Designing a minibinder against a YafQ family toxin

The target is a type II toxin-antitoxin system YafQ family toxin from Campylobacterales.

Target sequence: MLKLKIENSFKRDVKIAYKQGLKQDEIEPIIHKLLSQELLEPKYKDHKLQGDLKDFRECHIKPDLLLIYQVKQDSLHLVRIGSHSHLFK

Starting binder sequence: MAGLSGEEREEFERAAESLKGLAVRFAEMWVQILLGSEKWSNERLARFVYYAAKREVYKVLGETPDADEVLKEIRELIRRKVAEARAAQ

Nothing here is measured in an assay: all structures and effects on binding are a model's predictions.

1. The starting design is the first reference for comparison. Its Ile33, on helix 1, rests against target Ile6, Val14 and Lys15. What does Ile33→Leu do? Result: The mutation is predicted to be neutral, and the reference keeps Ile33. Leucine still meets target Val14 but trades the other partners for Phe10 and Lys11, suggesting that this patch can hold an aliphatic side chain in more than one way.

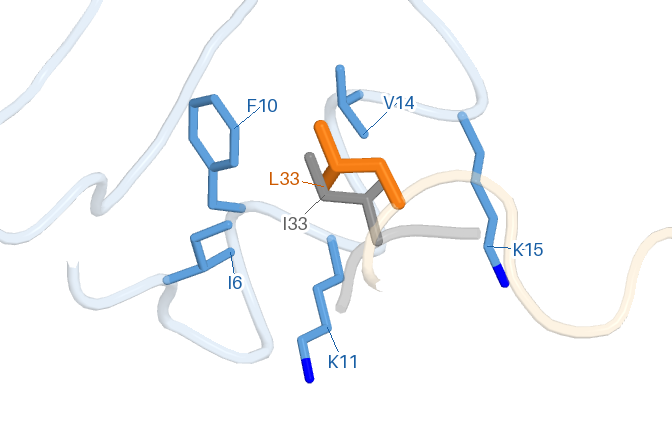
Ile33→Leu, with the old side chain in gray, the new one in orange, and target Ile6, Phe10, Lys11, Val14 and Lys15 in blue. Throughout, dashed lines are the polar contacts of just the one model drawn; a bond that most other predictions lack is treated as absent in the text.

2. Binder Leu22 lies against target His32, and binder Ile33 against the patch around Val14. How does a design with Leu22→Lys and Ile33→Gln fare? Result: The predicted effect is strongly negative, and neither mutation is kept. The model cannot place this binder reliably. Making two hydrophobic contacts polar is a plausible cause, though their shares cannot be separated.

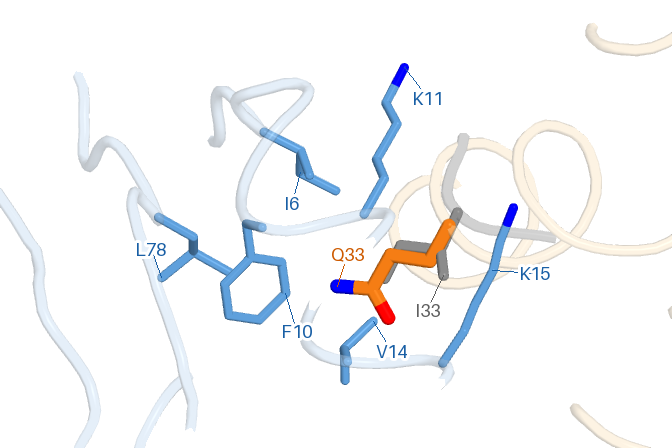
Ile33→Gln laid onto the reference pose, near target Ile6, Val14 and Lys15.

3. Binder Met29 sits among target Leu4, Ile6 and Ile31. What follows from Met29→Trp? Result: This design is far less likely to bind, by the model, so methionine stays. No dependable binding arrangement emerges. Both side chains are hydrophobic, which points to shape: a flexible methionine can probably settle where a broad, rigid indole cannot.

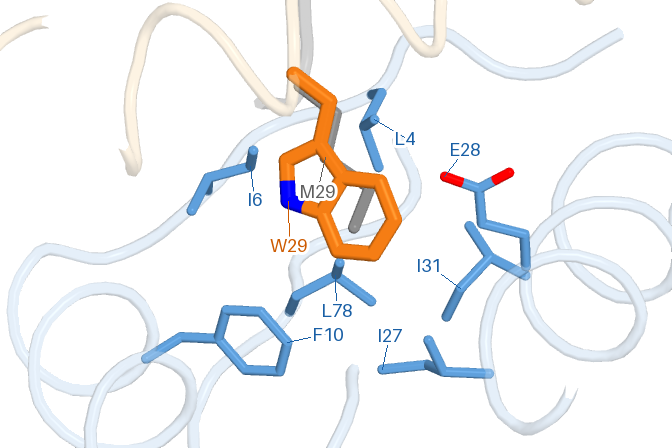
Met29→Trp among target Leu4, Ile6, Phe10 and Ile31.

4. Binder Phe26 covers target Glu28, Ile31 and His32, while Ala52, on binder helix 2, touches target Gln24. What happens with Phe26→Tyr and Ala52→Val? Result: The pair is predicted to be highly damaging and is dropped. The binder's position becomes uncertain. Each mutation adds bulk at an existing contact, so crowding at either site could be responsible, as could burial of the tyrosine hydroxyl.

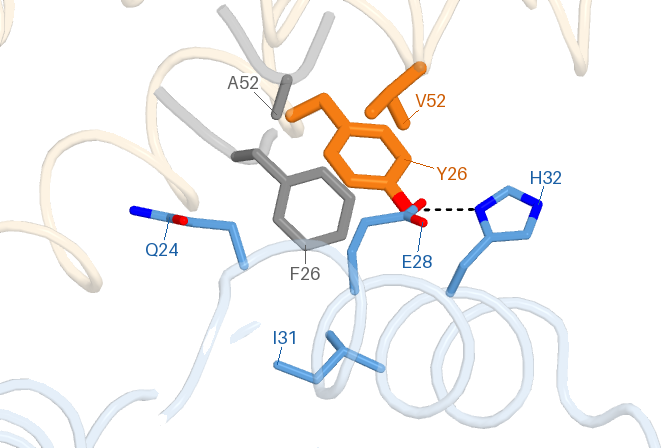
Phe26→Tyr and Ala52→Val with target Gln24, Glu28, Ile31 and His32.

5. Binder Leu22 and Phe26 both lean on target His32, with Phe26 also reaching Glu28 and Ile31. How do Leu22→Asp and Phe26→Lys affect the design? Result: Predicted affinity is much lower, and the reference stands. The model finds no convincing complex. Lysine could in principle pair with target Glu28, but that seems a poor trade for two nonpolar surfaces, since charges are costly to remove from water.

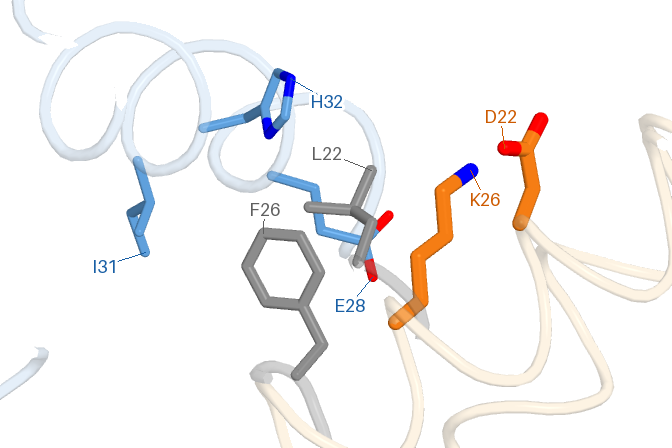
Leu22→Asp and Phe26→Lys beside target Glu28, Ile31 and His32.

6. Tyr51, on binder helix 2, has no consistent contact with the target. What is the effect of Tyr51→Thr? Result: It is predicted to be beneficial, and this design becomes the reference. Threonine makes no lasting contact either, so the contacts do not explain the gain.

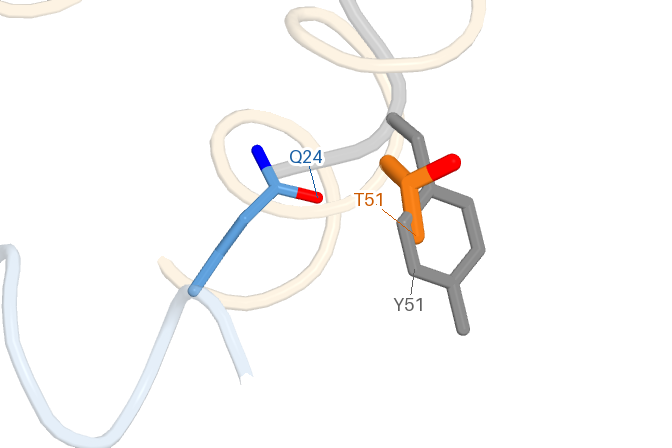
Tyr51→Thr, shown with target Gln24.

7. Binder Ile33 meets target Ile6, Val14 and Lys15. Binder Phe48 lies against target Tyr18 and Gln24, with a backbone hydrogen bond to the latter. What comes of Ile33→Met with Phe48→Asp? Result: The combination is predicted to be severely deleterious and is set aside. There is no trustworthy pose to inspect. Replacing an aromatic ring with a short carboxylate is the more drastic change, but methionine may also contribute.

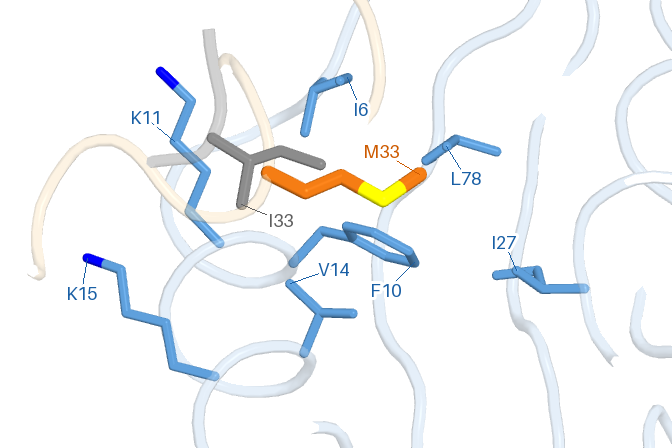
Ile33→Met near target Ile6, Phe10, Val14 and Lys15.

8. In the reference, binder Phe26 contacts target Glu28 and Ile31, and binder Gln32 contacts target Ile6. Where do Phe26→Arg and Gln32→Trp lead? Result: By the model, binding is much less likely, and both are discarded. The docking is unresolved. A charge beside target Ile31 may be unfavorable, or tryptophan may be too large for its site.

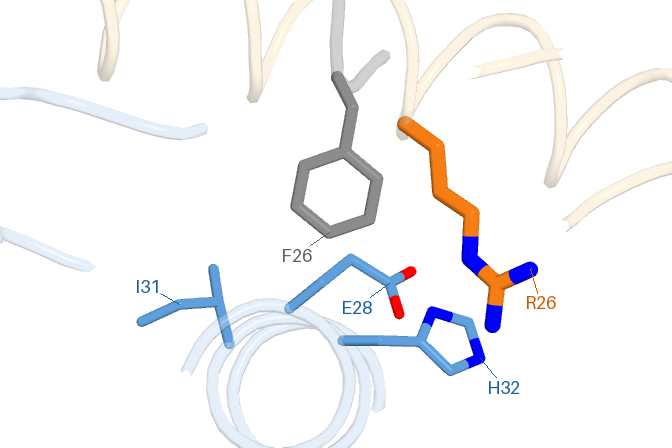
Phe26→Arg with target Glu28, Ile31 and His32.

9. Binder Leu22 touches target His32, and binder Ile33 touches target Ile6, Val14 and Lys15. What if both are shortened, by Leu22→Val and Ile33→Val? Result: The predicted effect is positive, and both enter the reference. Val22 keeps target His32 and adds Met1, while Val33 keeps target Val14 and Lys15. Binder Arg25 gains a hydrogen bond to the target's Met1 backbone and a contact with Leu4, although binder Arg55 loses its salt bridge to target Asp25. Smaller nonpolar side chains may let helix 1 settle better against the target's N-terminus.

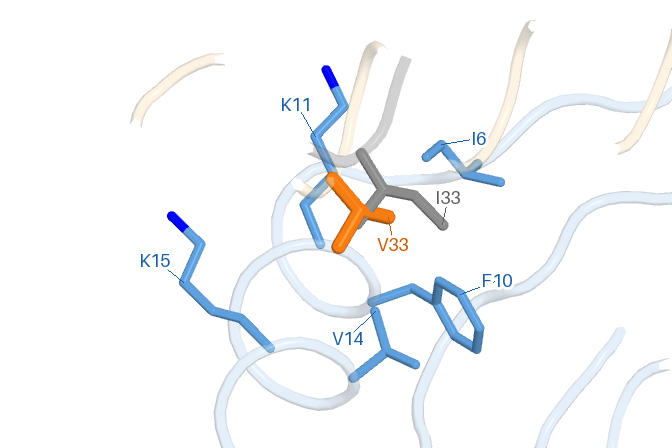
Ile33→Val beside target Ile6, Val14 and Lys15.

10. Binder Ser18 only grazes target Met1, His32 and Ser36. Binder Arg25 hydrogen-bonds to the target backbone at Met1 and Leu2 and lies along Met1, Leu4 and Leu35. How do Ser18→Val and Arg25→Trp compare? Result: Predicted affinity is far lower, so the reference is unchanged. Val18 meets target Met1 and His32, while Trp25 turns to target Leu4, Ile6 and Leu78 without the backbone bonds. Binder Met29 loses target Leu4 and Ile31, suggesting that the indole intrudes on its site.

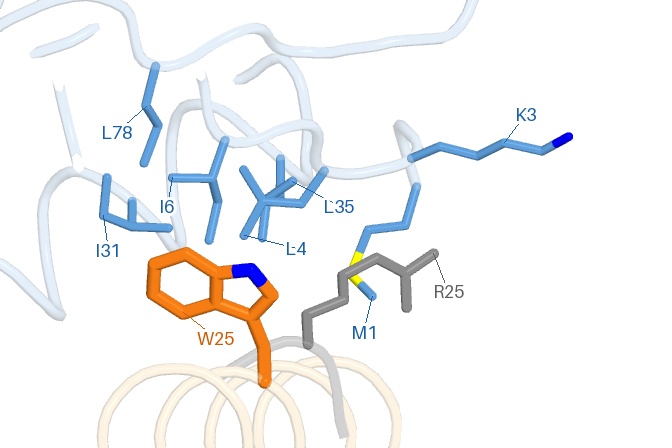
Arg25→Trp among target Met1, Leu4, Ile6, Leu35 and Leu78.

11. Binder Phe26 rests on target Glu28 and Ile31, and binder Val33 on target Val14 and Lys15. What do Phe26→Leu and Val33→Ile bring? Result: They are predicted to be very damaging, and neither is retained. The model settles on no clear placement. Isoleucine at 33 is compatible with earlier references, so suspicion falls on losing the ring at 26, though that mutation is not tested alone.

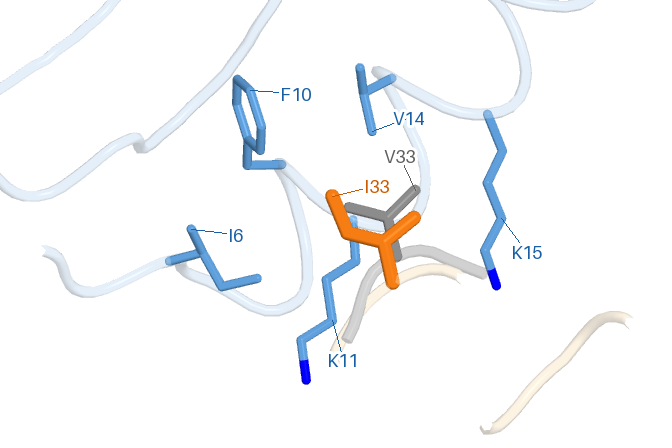
Val33→Ile near target Ile6, Val14 and Lys15.

12. Binder Leu35, in the loop after helix 1, makes no persistent target contact. How does the design respond to Leu35→Pro? Result: The mutation is predicted to be strongly advantageous and joins the reference. Pro35 nestles against target Lys15 and Tyr18. Binder Gln32 gains a hydrogen bond to target Lys11, which binder Val33 now also touches, and binder Trp30 reaches target Ile27. Proline restricts the backbone and probably holds the loop in a shape that suits this surface.

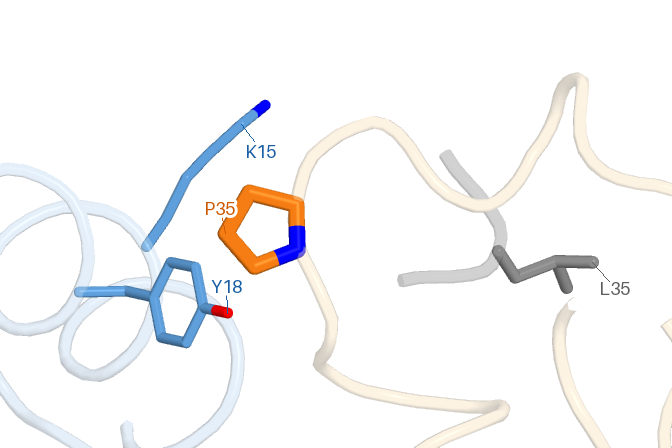
Leu35→Pro with target Lys15 and Tyr18, the old binder laid onto the new pose.

13. Binder Arg25 bonds to the target's N-terminal backbone, while binder Trp30 touches target Gln24 and Ile27 and hydrogen-bonds to Glu28. What is the outcome of Arg25→Trp with Trp30→Lys? Result: The predicted effect is sharply negative, and the reference holds. Lys30 forms a salt bridge with target Glu28 and a hydrogen bond to Gln24, but the binder shifts. Trp25 occupies target Leu4, Ile6, Phe10 and Ile31, and binder Met29 loses Ile6 and Ile31. As in design 10, tryptophan appears to compete with methionine, and losing the ring at 30 may add to the cost.

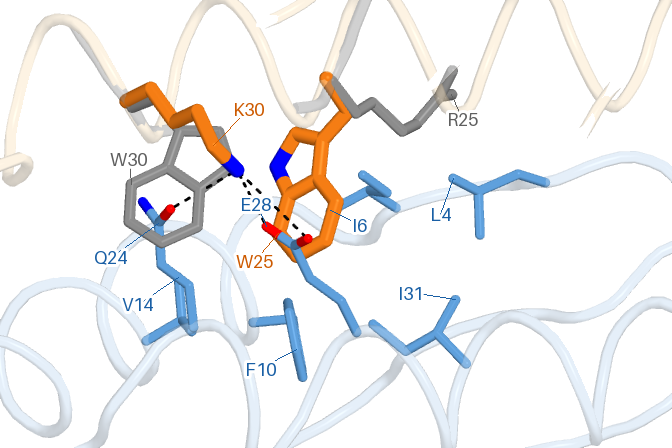
Arg25→Trp and Trp30→Lys with target Leu4, Ile6, Gln24 and Glu28, the old binder laid onto the new pose.

14. The binder's own Glu28, on helix 1, just brushes target Leu4. What does Glu28→Val do? Result: It is predicted to be tolerated, with no clear gain, so glutamate stays. Valine finds no regular partner on the target, consistent with a position at the margin of the interface.

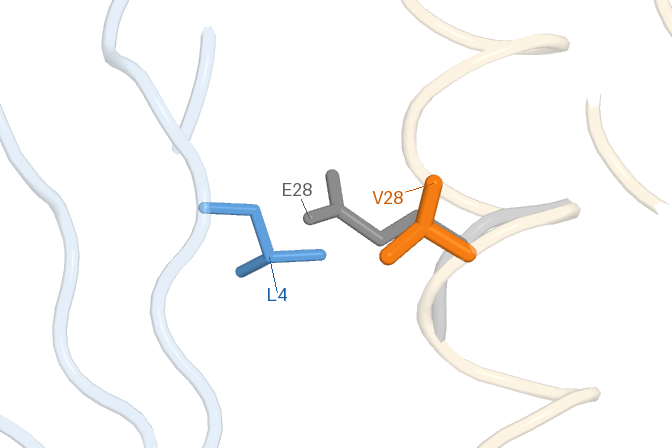
Binder Glu28→Val near target Leu4.

15. Binder Glu28 skims target Leu4, while binder Val33 now sits against target Phe10, Lys11 and Val14. How about Glu28→His with Val33→Glu? Result: This design is predicted to be strongly deleterious and is not carried forward. His28 has no stable target contact, and Glu33 keeps only Lys11. The binder moves, and its Val22 leaves target Met1 and His32 for Leu4. Since position 28 accepts valine, a charge in the largely nonpolar site at 33 is the likelier cause.

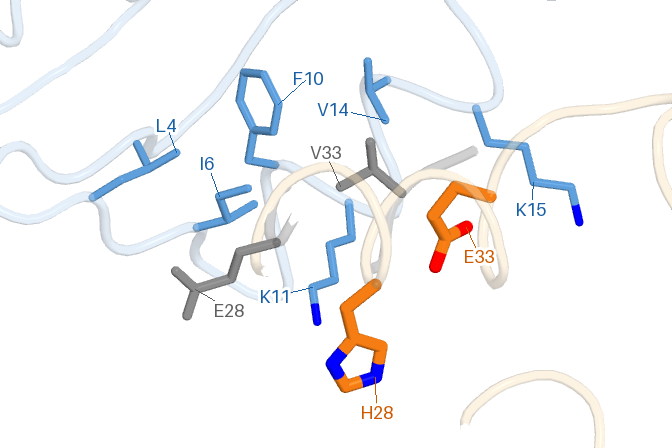
Glu28→His and Val33→Glu with target Leu4, Phe10, Lys11 and Val14.

16. Binder Arg25 bonds to the backbone of target Met1 and Leu2 and touches Met1, Leu4 and Leu35, whereas binder Thr51 has no regular target partner. What happens with Arg25→Tyr and Thr51→Lys? Result: Predicted affinity is higher, and both mutations are kept. Tyr25 gives up the backbone bonds but lies against target Met1, Lys3, Leu4 and Leu35, while Lys51 makes no consistent contact. Binder Ser18 and Leu19 engage target His32, although some contacts lapse, including binder Met29 with target Ile31. Tyrosine may suit this spot because it stays in arginine's place, whereas tryptophan moves toward target Ile6, but a contribution from Lys51 cannot be excluded.

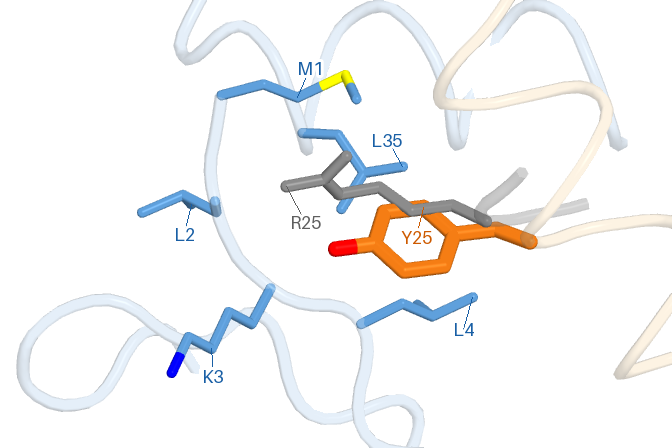
Arg25→Tyr among target Met1, Leu2, Lys3, Leu4 and Leu35.

Design 16 is the best overall and, by the model, far more likely to bind than the start. It carries Leu22→Val, Arg25→Tyr, Ile33→Val, Leu35→Pro and Tyr51→Lys, and its interface is predicted with confidence.

Final binder sequence: MAGLSGEEREEFERAAESLKGVAVYFAEMWVQVLPGSEKWSNERLARFVYKAAKREVYKVLGETPDADEVLKEIRELIRRKVAEARAAQ

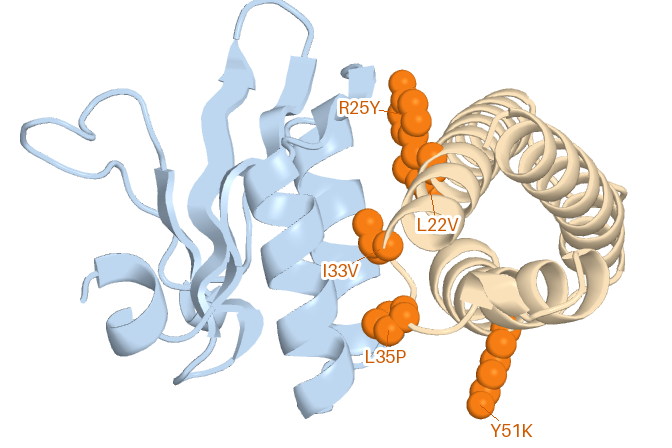
The final complex, with the target in pale blue, the binder in pale orange and side chains that differ from the start as orange spheres.

For this target, the predictions favor a closely fitted, mostly nonpolar face on binder helix 1. It has compact valines at 22 and 33, tyrosine at 25 along the target's N-terminal strand, phenylalanine at 26 over target Ile31, and flexible methionine at 29 against target Ile6. Binder Trp30 adds both packing and a hydrogen bond to target Glu28. The clearest single gain is proline at loop position 35, against target Lys15 and Tyr18. On helix 2, the best design keeps Phe48 and a small Ala52 against target Gln24, and Arg55 paired with target Asp25. Position 51 does better without tyrosine, for reasons the contacts leave open.

The predictions disfavor tryptophan at 29, along with designs that put tryptophan at 25, replace Phe26, or bring charged or strongly polar side chains to 22, 30, 33 or 48. Apart from position 29, these warnings rest on paired mutations, so they are less certain for any one residue.